The target is a LigB family dioxygenase from Gammaproteobacteria, possibly a single domain of it: MVMLSECFTCKDNITSLTRMPALFLGHGSPMNVLDDNDYTHAWQRLGEALPRPQAIVAVSAHRYTRGTGVTAMERPQTLHDFGGFPQALYDTHYPAPGSPALAQRLVELLAPVPVALDKEAWGFDHGSWGVLIKMYPNADIPMVQLSVDSTKPAAWHFEVGRKLTTLRDEGGALSSPTPDHYLPLLYVLGAWDGKESITIPTDGIQMGSLSMFSVQVG

The starting design is an 88-residue helical minibinder: MSEEEKRRRRTESTIEFIDELMELLLKVADQAAKSNPEDAKNIFRILFILIDALKEIYSDNPEIQEVLEKERERVRKRREENEERRRQ

The predicted pose of the binder on its target:
């Protein structure tokens, strides 16, 4: 999950020394949305401790297809992209506002990489909102979700993360919630400027190998 | 294309990805070791966690398992080299 600050407007950054962190956040089981455990407490503490972002770019490998897309609607839907869980989980919504302006900024920033604006079909998958509901429970920080291009090599994803670092002066880069999709980690590490601290806020295995592992840059 | 050929291509592609990923992260670790040993330690821990994750995901693929064991050894040796260079 990539966090953006008010600073992506550039003018506010002139007076601020705070660059937003870039976070790789393993989300584990969808049940963490409903549960209270050491990992969900760590996410809550992260949300309390970090500077509050003006917007969030969430890089999600739950859409792992050809091409790069970004949510561009004002009110992205909450996706319940899992099966076989209690009804309470399907009743949970994370109604964070979208940001068409940020989506357009990403088109410009990532050029010449083609970025498709998705105004209707996609939304926030549980990899993003399942963690964010604990970090920012009020769902009041605008966010967009960026897909991972399944046809690109690791170096390409790392370099996209590098481009996203401009948003961390305005913002940062973000990670994937599933064990099968390590590519968002490359976005976070690509966003590292070579000098910021790199920490591991959470570490563990709940449903798979990377499910509760996290990385913080900055 | 046959199922066996599809599986072989996916295995080869995965191995290429693993090799590229490890090389990128080792370069990040080397850069961190020059500036902050604690950051380098965390990147090496990330590498070991990632290797363990990949071993679980590809638990049914012996060729990928062998590659991941080789990568684990390469990562360990690079960590030792970085620690030794820092002491000198």
């Amino acid at each position: 999950m990539v966090m953006l600050s008010e600073c992506f407007t550039c003018k506010d950054n002139i007076t601020s020394l705070t660059r937003m962190p870039a976070l790789f956040l393993g989300h584990g089981s969808p049940m963490n949305v409903l549960d209270d455990n050491d990992y969900t407490h760590a996410w809550q503490r992260l949300g309390e401790a970090l500077p509050r972002p003006q917007a969030i770019v969430a890089v999600s490998a739950h859409r792992y297809t050809r091409g790069t897309g970004v949510t561009a609607m004002e009110r992205p839907q909450t996706l319940h992209d899992f099966g076989g869980f209690p009804q309470a989980l399907y009743d949970t919504h994370y109604p964070a506002p979208g940001s068409p302006a940020l989506a357009q900024r990403l088109v410009e920033l990532l050029a010449p990489v083609p970025v498709a604006l998705d105004k209707e079909a996609w939304g926030f998958d549980h990899g993003s909102w399942g963690v964010l509901i604990k970090m920012y429970p009020n769902a009041d920080i605008p966010m967009v979700q960026l897909s991972v291009d399944s046809t690109k090599p690791a170096a390409w994803h790392f370099e996209v993360g590098r481009k996203l670092t401009t948003l961390r002066d305005e913002g940062g880069a973000l990670s994937s919630p599933t064990p099968d999709h390590y590519l968002p980690l490359l976005y976070v590490l690509g966003a590292w400027d070579g000098k910021e601290s790199i920490t591991i806020p959470t570490d563990g295995i709940q449903m798979g190998s990377l499910s509760m592992f996290s990385v913080q840059v900055g | 294309m046959s199922e066996e050929e599809k599986r072989r291509r996916r295995t080869e592609s995965t191995i290429e990805f693993i090799d590229e990923l490890m090389e990128l992260l080792l370069k990040v670790a080397d850069q961190a070791a020059k500036s902050n040993p604690e950051d380098a330690k965390n990147i090496f821990r990330i590498l070991f966690i990632l290797i363990d994750a990949l071993k679980e995901i590809y638990s049914d693929n012996p060729e990928i398992q062998e590659v991941l064991e080789k990568e684990r050894e390469r990562v360990r040796k690079r960590r030792e080299e970085n620690e030794e260079r820092r002491r000198q």

The binder's first helix lies against target residues Ala154, Phe158, Leu186 and Trp192. Its second runs past Ile198, Ile200, Asp203, Phe213 and Tyr182. Every residue named with a number above 150 belongs to the target, and all others to the binder. The structures are computed rather than measured, so every effect on binding is a prediction. Each trial is compared with the baseline, the best design so far.

Problem: What does A32M+I43M+R45W+L54R do to the starting design?

Solution: It underperforms in silico. Originally, binder Ala32 rests on target Trp192, Ile43 on Ile198 and Leu54 on Tyr182, while Arg45 lies against Ile200 and forms a salt bridge with Asp203. The variant cannot be placed reliably. Crowding, a lost charge pair or a new charge at a nonpolar contact could each contribute, and the baseline stays.

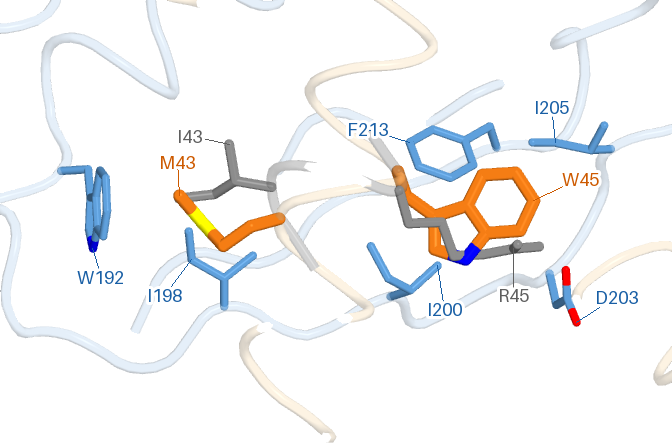
R45W and I43M near target Ile198, Ile200 and Asp203, with old side chains in gray, new ones in orange and target residues in blue. Only one of the repeated predictions is pictured each time, with dashes for its possible hydrogen bonds; a bond that most other predictions lack is treated as absent in the text.

Problem: How does I57K, in the second helix, fare?

Solution: The replacement is predicted to be beneficial. Binder Ile57 leans on target Tyr182, whereas lysine only grazes Asp180, and Ile46 loses its contact with Ile200. A positive charge may suit the acidic neighbor, but no salt bridge appears, so the contacts leave the gain largely unexplained. Lys57 joins the baseline.

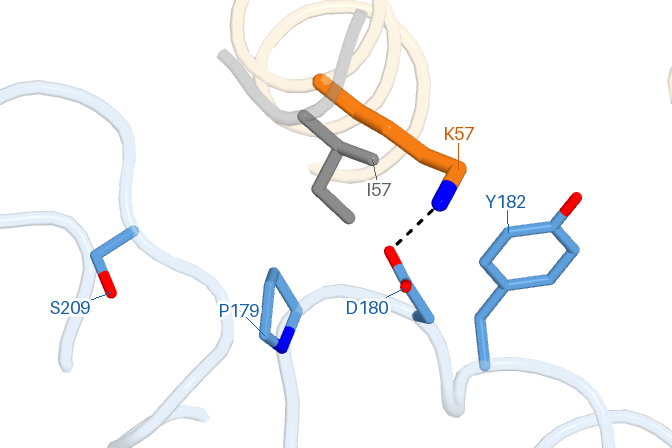
I57K beside target Asp180 and Tyr182.

Problem: What follows from E20Q+L25N+L50Q+E56M?

Solution: This combination is predicted to be deleterious. The backbone hydrogen bond from binder position 20 moves from target Ala155 to Ala154, and contact with Pro153 goes. Asn25, like the leucine, only skims Leu186 and Leu189. Gln50 keeps Tyr182 and adds Leu185, while Met56 trades faint contact with Gly208 and Ser209 for Ile205. Placing polar amides beside target leucines may be costly, though no replacement is isolated. None is kept.

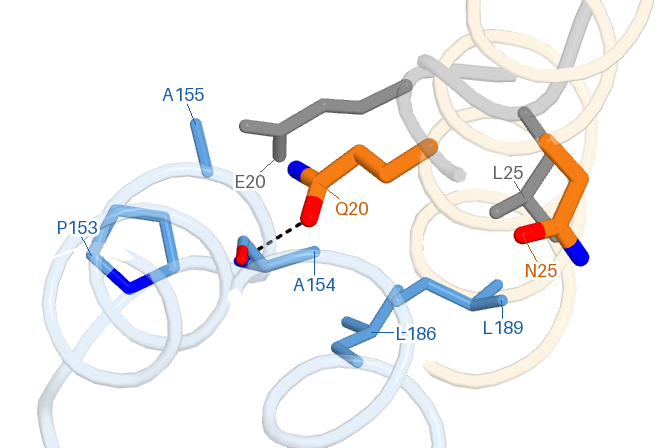
E20Q and L25N near target Pro153, Ala154, Ala155, Leu186 and Leu189.

Problem: And L21F+V28I+D39L+R45N, across the first two helices?

Solution: The variant underperforms in silico and is set aside. It docks differently: binder position 21 moves from target Tyr182 and Leu186 to Leu185, and position 28 from Phe158 and Trp192 to Ala154, Ala155 and Leu186. Leu39 meets Phe158 and Asn45 meets Trp192, giving up the hydrogen bond to Ile198 and the salt bridge to Asp203. Those polar links may help hold the original alignment.

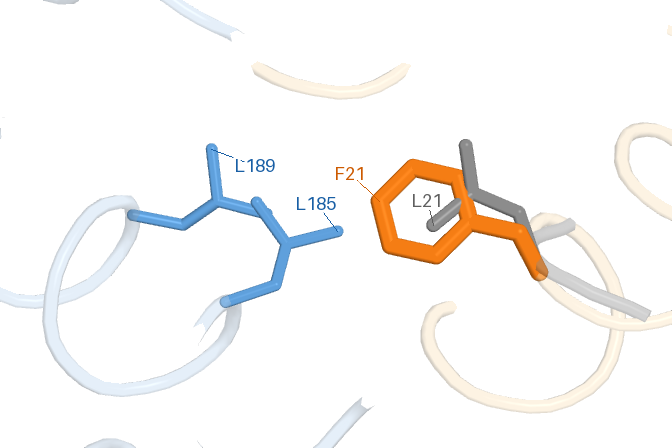
L21F near target Leu185 and Leu189, with the old binder laid onto the new pose.

Problem: What happens with D39N alone?

Solution: It outperforms the baseline in silico and is carried forward. Binder Asp39 touches target Ser197 and hydrogen-bonds to the Ile198 backbone. Asn39 keeps both, adds a hydrogen bond to the Glu196 backbone and also packs against Ile198. An amide can both donate and accept hydrogen bonds, which probably suits this loop better than a carboxylate does.

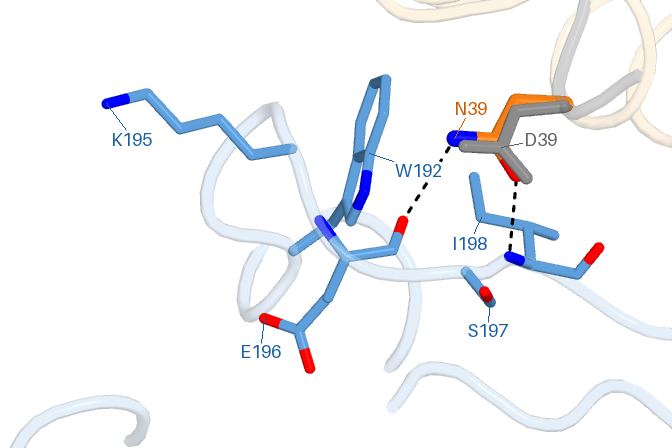
D39N beside target Glu196, Ser197 and Ile198.

Problem: Does S35Q, in the first helix, make a difference?

Solution: The prediction is neutral. Binder Ser35 brushes target Trp192, Gly194 and Lys195, and glutamine brushes only the last two. The longer side chain finds no firm partner, and serine stays.

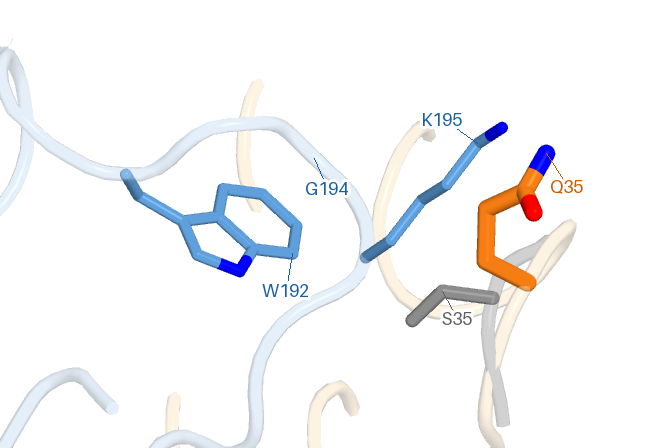
S35Q near target Trp192, Gly194 and Lys195.

Problem: How does S35T+I43V+E66A+R86M compare?

Solution: In silico, it is about level with the baseline, which stands. Binder Thr35 makes the same light contacts as serine, and the smaller Val43 still reaches target Ile198. Positions 66 and 86, in the third helix, have no lasting target contact before or after. The interface is essentially preserved.

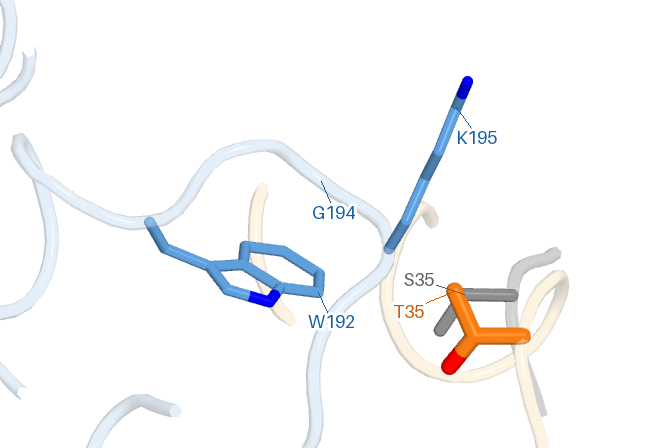
S35T near target Trp192, Gly194 and Lys195.

Problem: What is the effect of F17L, in the first helix?

Solution: This replacement is predicted to be neutral. Binder Phe17 sits against target Ala154 and Leu183, while leucine holds no consistent contact. Losing that packing at no evident cost suggests that it contributes little. Phe17 remains.

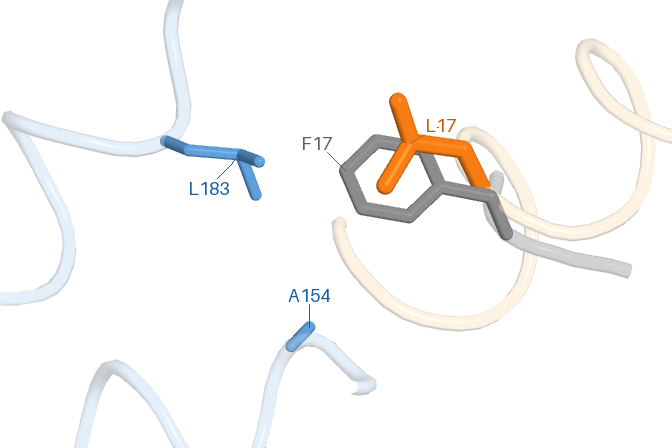
F17L near target Ala154 and Leu183.

Problem: What comes of E20Q+A32D+N39G+I46K?

Solution: The set performs about as well as the baseline in silico and is not adopted. The pose changes, however. Binder position 20 leaves target Ala154 and Ala155 for Tyr182, position 32 leaves Trp192 to graze Ala155, and Gly39 loses the loop contacts. Lys46 abandons Ile200, Phe213 and Val215, meeting Trp192 and Gly194 and hydrogen-bonding to the Leu189 and Trp192 backbones. The new arrangement may compensate, so this tie does not show that the original pose tolerates these residues.

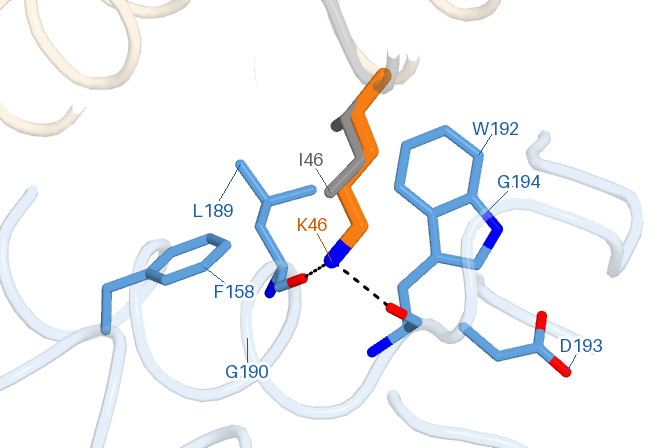
I46K near target Leu189, Trp192 and Gly194, with the old binder laid onto the new pose.

Problem: How does E20Y fare by itself?

Solution: A deleterious effect is predicted, and Glu20 stays. Tyrosine spreads over target Ala154, Ala155, Phe158 and Leu186 but loses the hydrogen bond to the Ala155 backbone. Its neighbors shift: binder Phe17 gains Leu186 and Leu25 gains Leu189, while Phe17 and Leu24 lose Ala154 and Leu21 loses Leu186. The bulky ring appears to disturb the seating of the first helix.

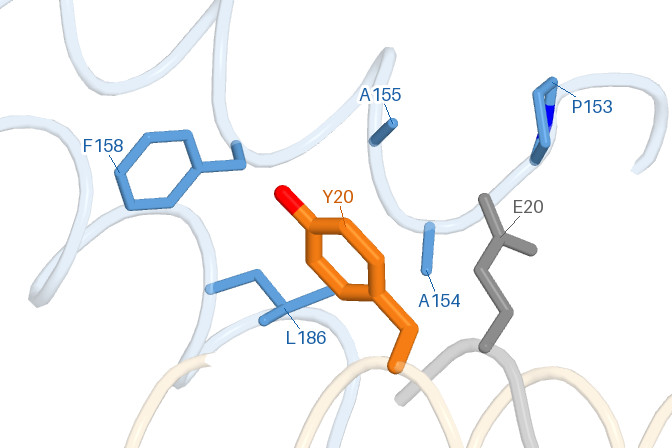
E20Y among target Ala154, Ala155, Phe158 and Leu186.

Problem: What about L24V+D52Y+A53E+E56I?

Solution: Together they outperform the baseline in silico, and all four are carried forward. Binder Val24 keeps target Ala154 and Phe158 and adds Ala155. Positions 52 and 53 had no persistent contact in the baseline. Now Tyr52 grazes Ile205, and Glu53 packs against it while hydrogen-bonding to Tyr182 and Ser211, despite the like charge of nearby Asp203. Ile56 also settles on Ile205, replacing glutamate's faint contact with Gly208 and Ser209.

Elsewhere, binder Leu25 gains target Leu186, Ile49 gains Asp203 and Leu50 gains Phe213. Phe17 loses Ala154, Asn42 loses Ile200 and Glu20 loses its bond to Ala155. The new hydrogen bonds and cover for Ile205 plausibly help, but no single replacement can take the credit. Met56 also reached Ile205, in a set that underperformed.

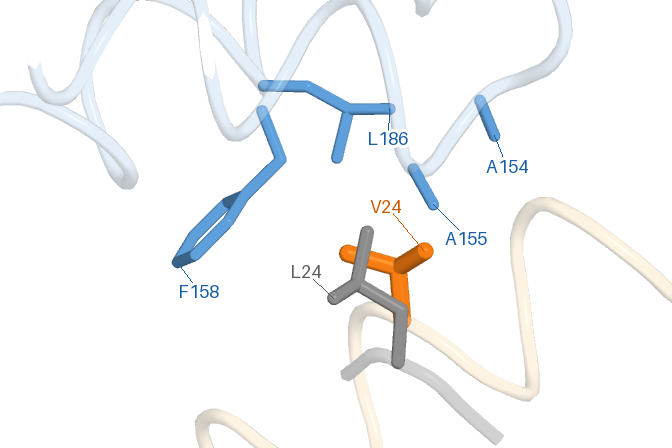
L24V near target Ala154, Ala155 and Phe158.

Problem: What does K27M, in the first helix, do?

Solution: Its predicted effect is neutral. Binder Lys27 has no stable partner, whereas methionine reaches target Phe158. Val24 and Val28 already meet that ring, so more cover may add little. Lysine is retained.

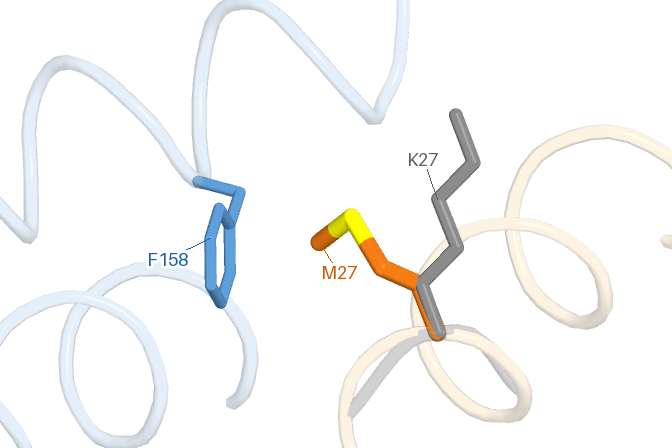
K27M beside target Phe158.

Problem: Where does N42L+I49D+L50M+K57Y, all in the second helix, lead?

Solution: It underperforms by a wide margin in silico and is discarded. In the baseline, binder Asn42 hydrogen-bonds to the target Ile198 backbone, Ile49 lies against Asp203 and Phe213, Leu50 meets Tyr182, Leu185 and Phe213, and Lys57 grazes Asp180. No dependable pose emerges for the variant. Leucine's side chain cannot make the hydrogen bond, and Asp49 would bring negative charge beside Asp203. Both are plausible causes, neither tested alone.

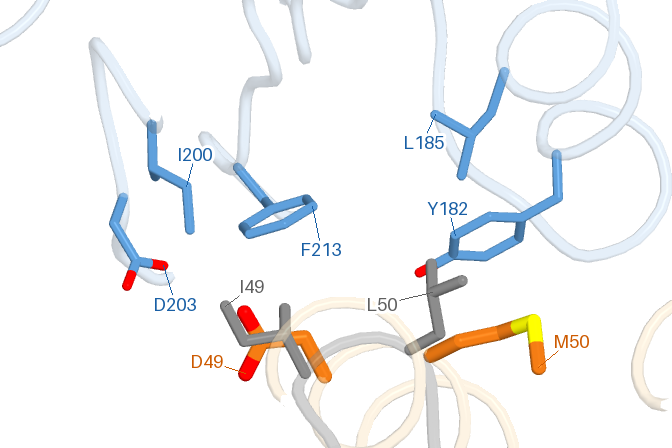
I49D and L50M near target Tyr182, Leu185, Asp203 and Phe213.

Problem: Does P62A, in the third helix, matter?

Solution: It is predicted to be neutral. Neither proline nor alanine makes sustained contact with the target, so there is little at the interface to change. Pro62 stays.

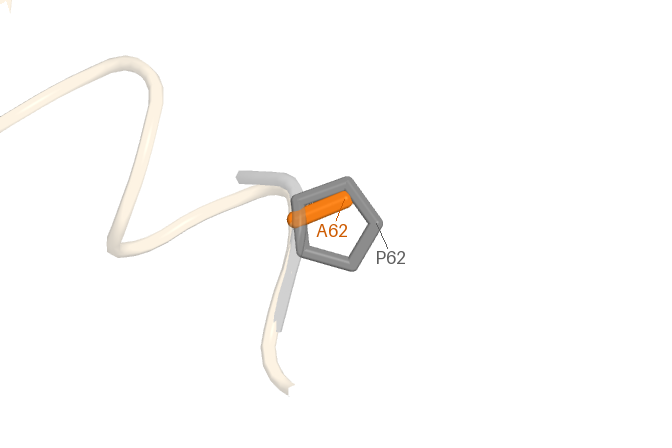
P62A, with no target residue close enough to be drawn.

Problem: What is the result of I46D, in the second helix?

Solution: The prediction is strongly deleterious, and isoleucine is kept. Binder Ile46 nestles among target Ile200, Phe213 and Val215, and with aspartate the binder has no trustworthy pose. This nonpolar patch probably cannot accommodate a charge. The earlier Lys46 variant fits that reading, since it held level in a different pose, with lysine outside the patch.

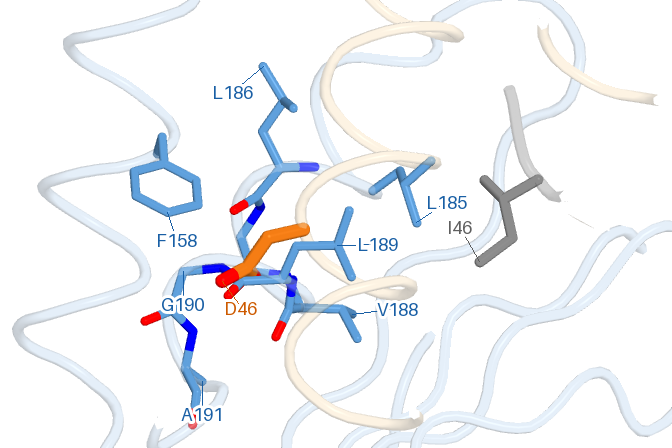
I46D near target Leu185, Leu186 and Leu189, with the variant laid onto the earlier design's pose.

The best design carries L24V+D39N+D52Y+A53E+E56I+I57K. It far outperforms the start in silico, and its interface is modeled with confidence: MSEEEKRRRRTESTIEFIDELMEVLLKVADQAAKSNPENAKNIFRILFILIYELKIKYSDNPEIQEVLEKERERVRKRREENEERRRQ

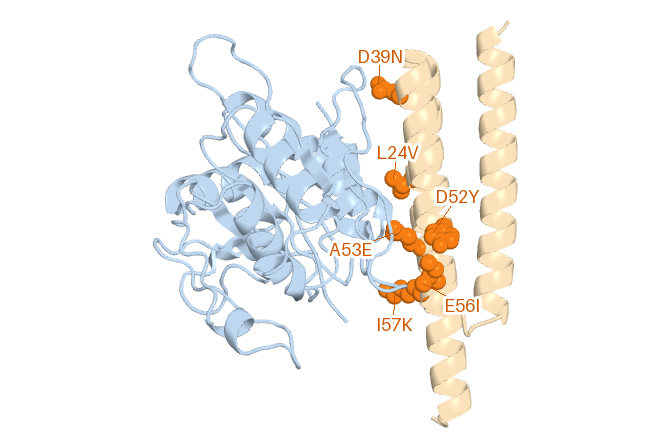
The final complex, with the target in pale blue, the binder in pale orange and side chains that differ from the start as orange spheres.

The predictions favor a nonpolar core on the binder's second helix: Ile46 against target Ile200, Phe213 and Val215, flanked by Ile49 and Leu50, with isoleucine or valine at position 43 against Ile198. On the first helix, aliphatic side chains at positions 21, 24, 25, 28 and 32 cover target Ala154, Phe158, Leu186 and Trp192.

Around this core, they favor Asn39 for the target backbone at Glu196 and Ile198, and lysine over isoleucine at position 57. Binder Asn42 and Arg45 are worth preserving for their links to Ile198 and Asp203, although neither was tested alone. Glu53, bonded to Tyr182 and Ser211, and Ile56, against Ile205, are favored as part of a set.

The predictions argue against aspartate at binder position 46 and tyrosine at position 20 and, less directly, against an acid at 49 or polar side chains at 50 and 54. The replacements tried at positions 17, 27 and 35 and in the third helix offer no predicted gain.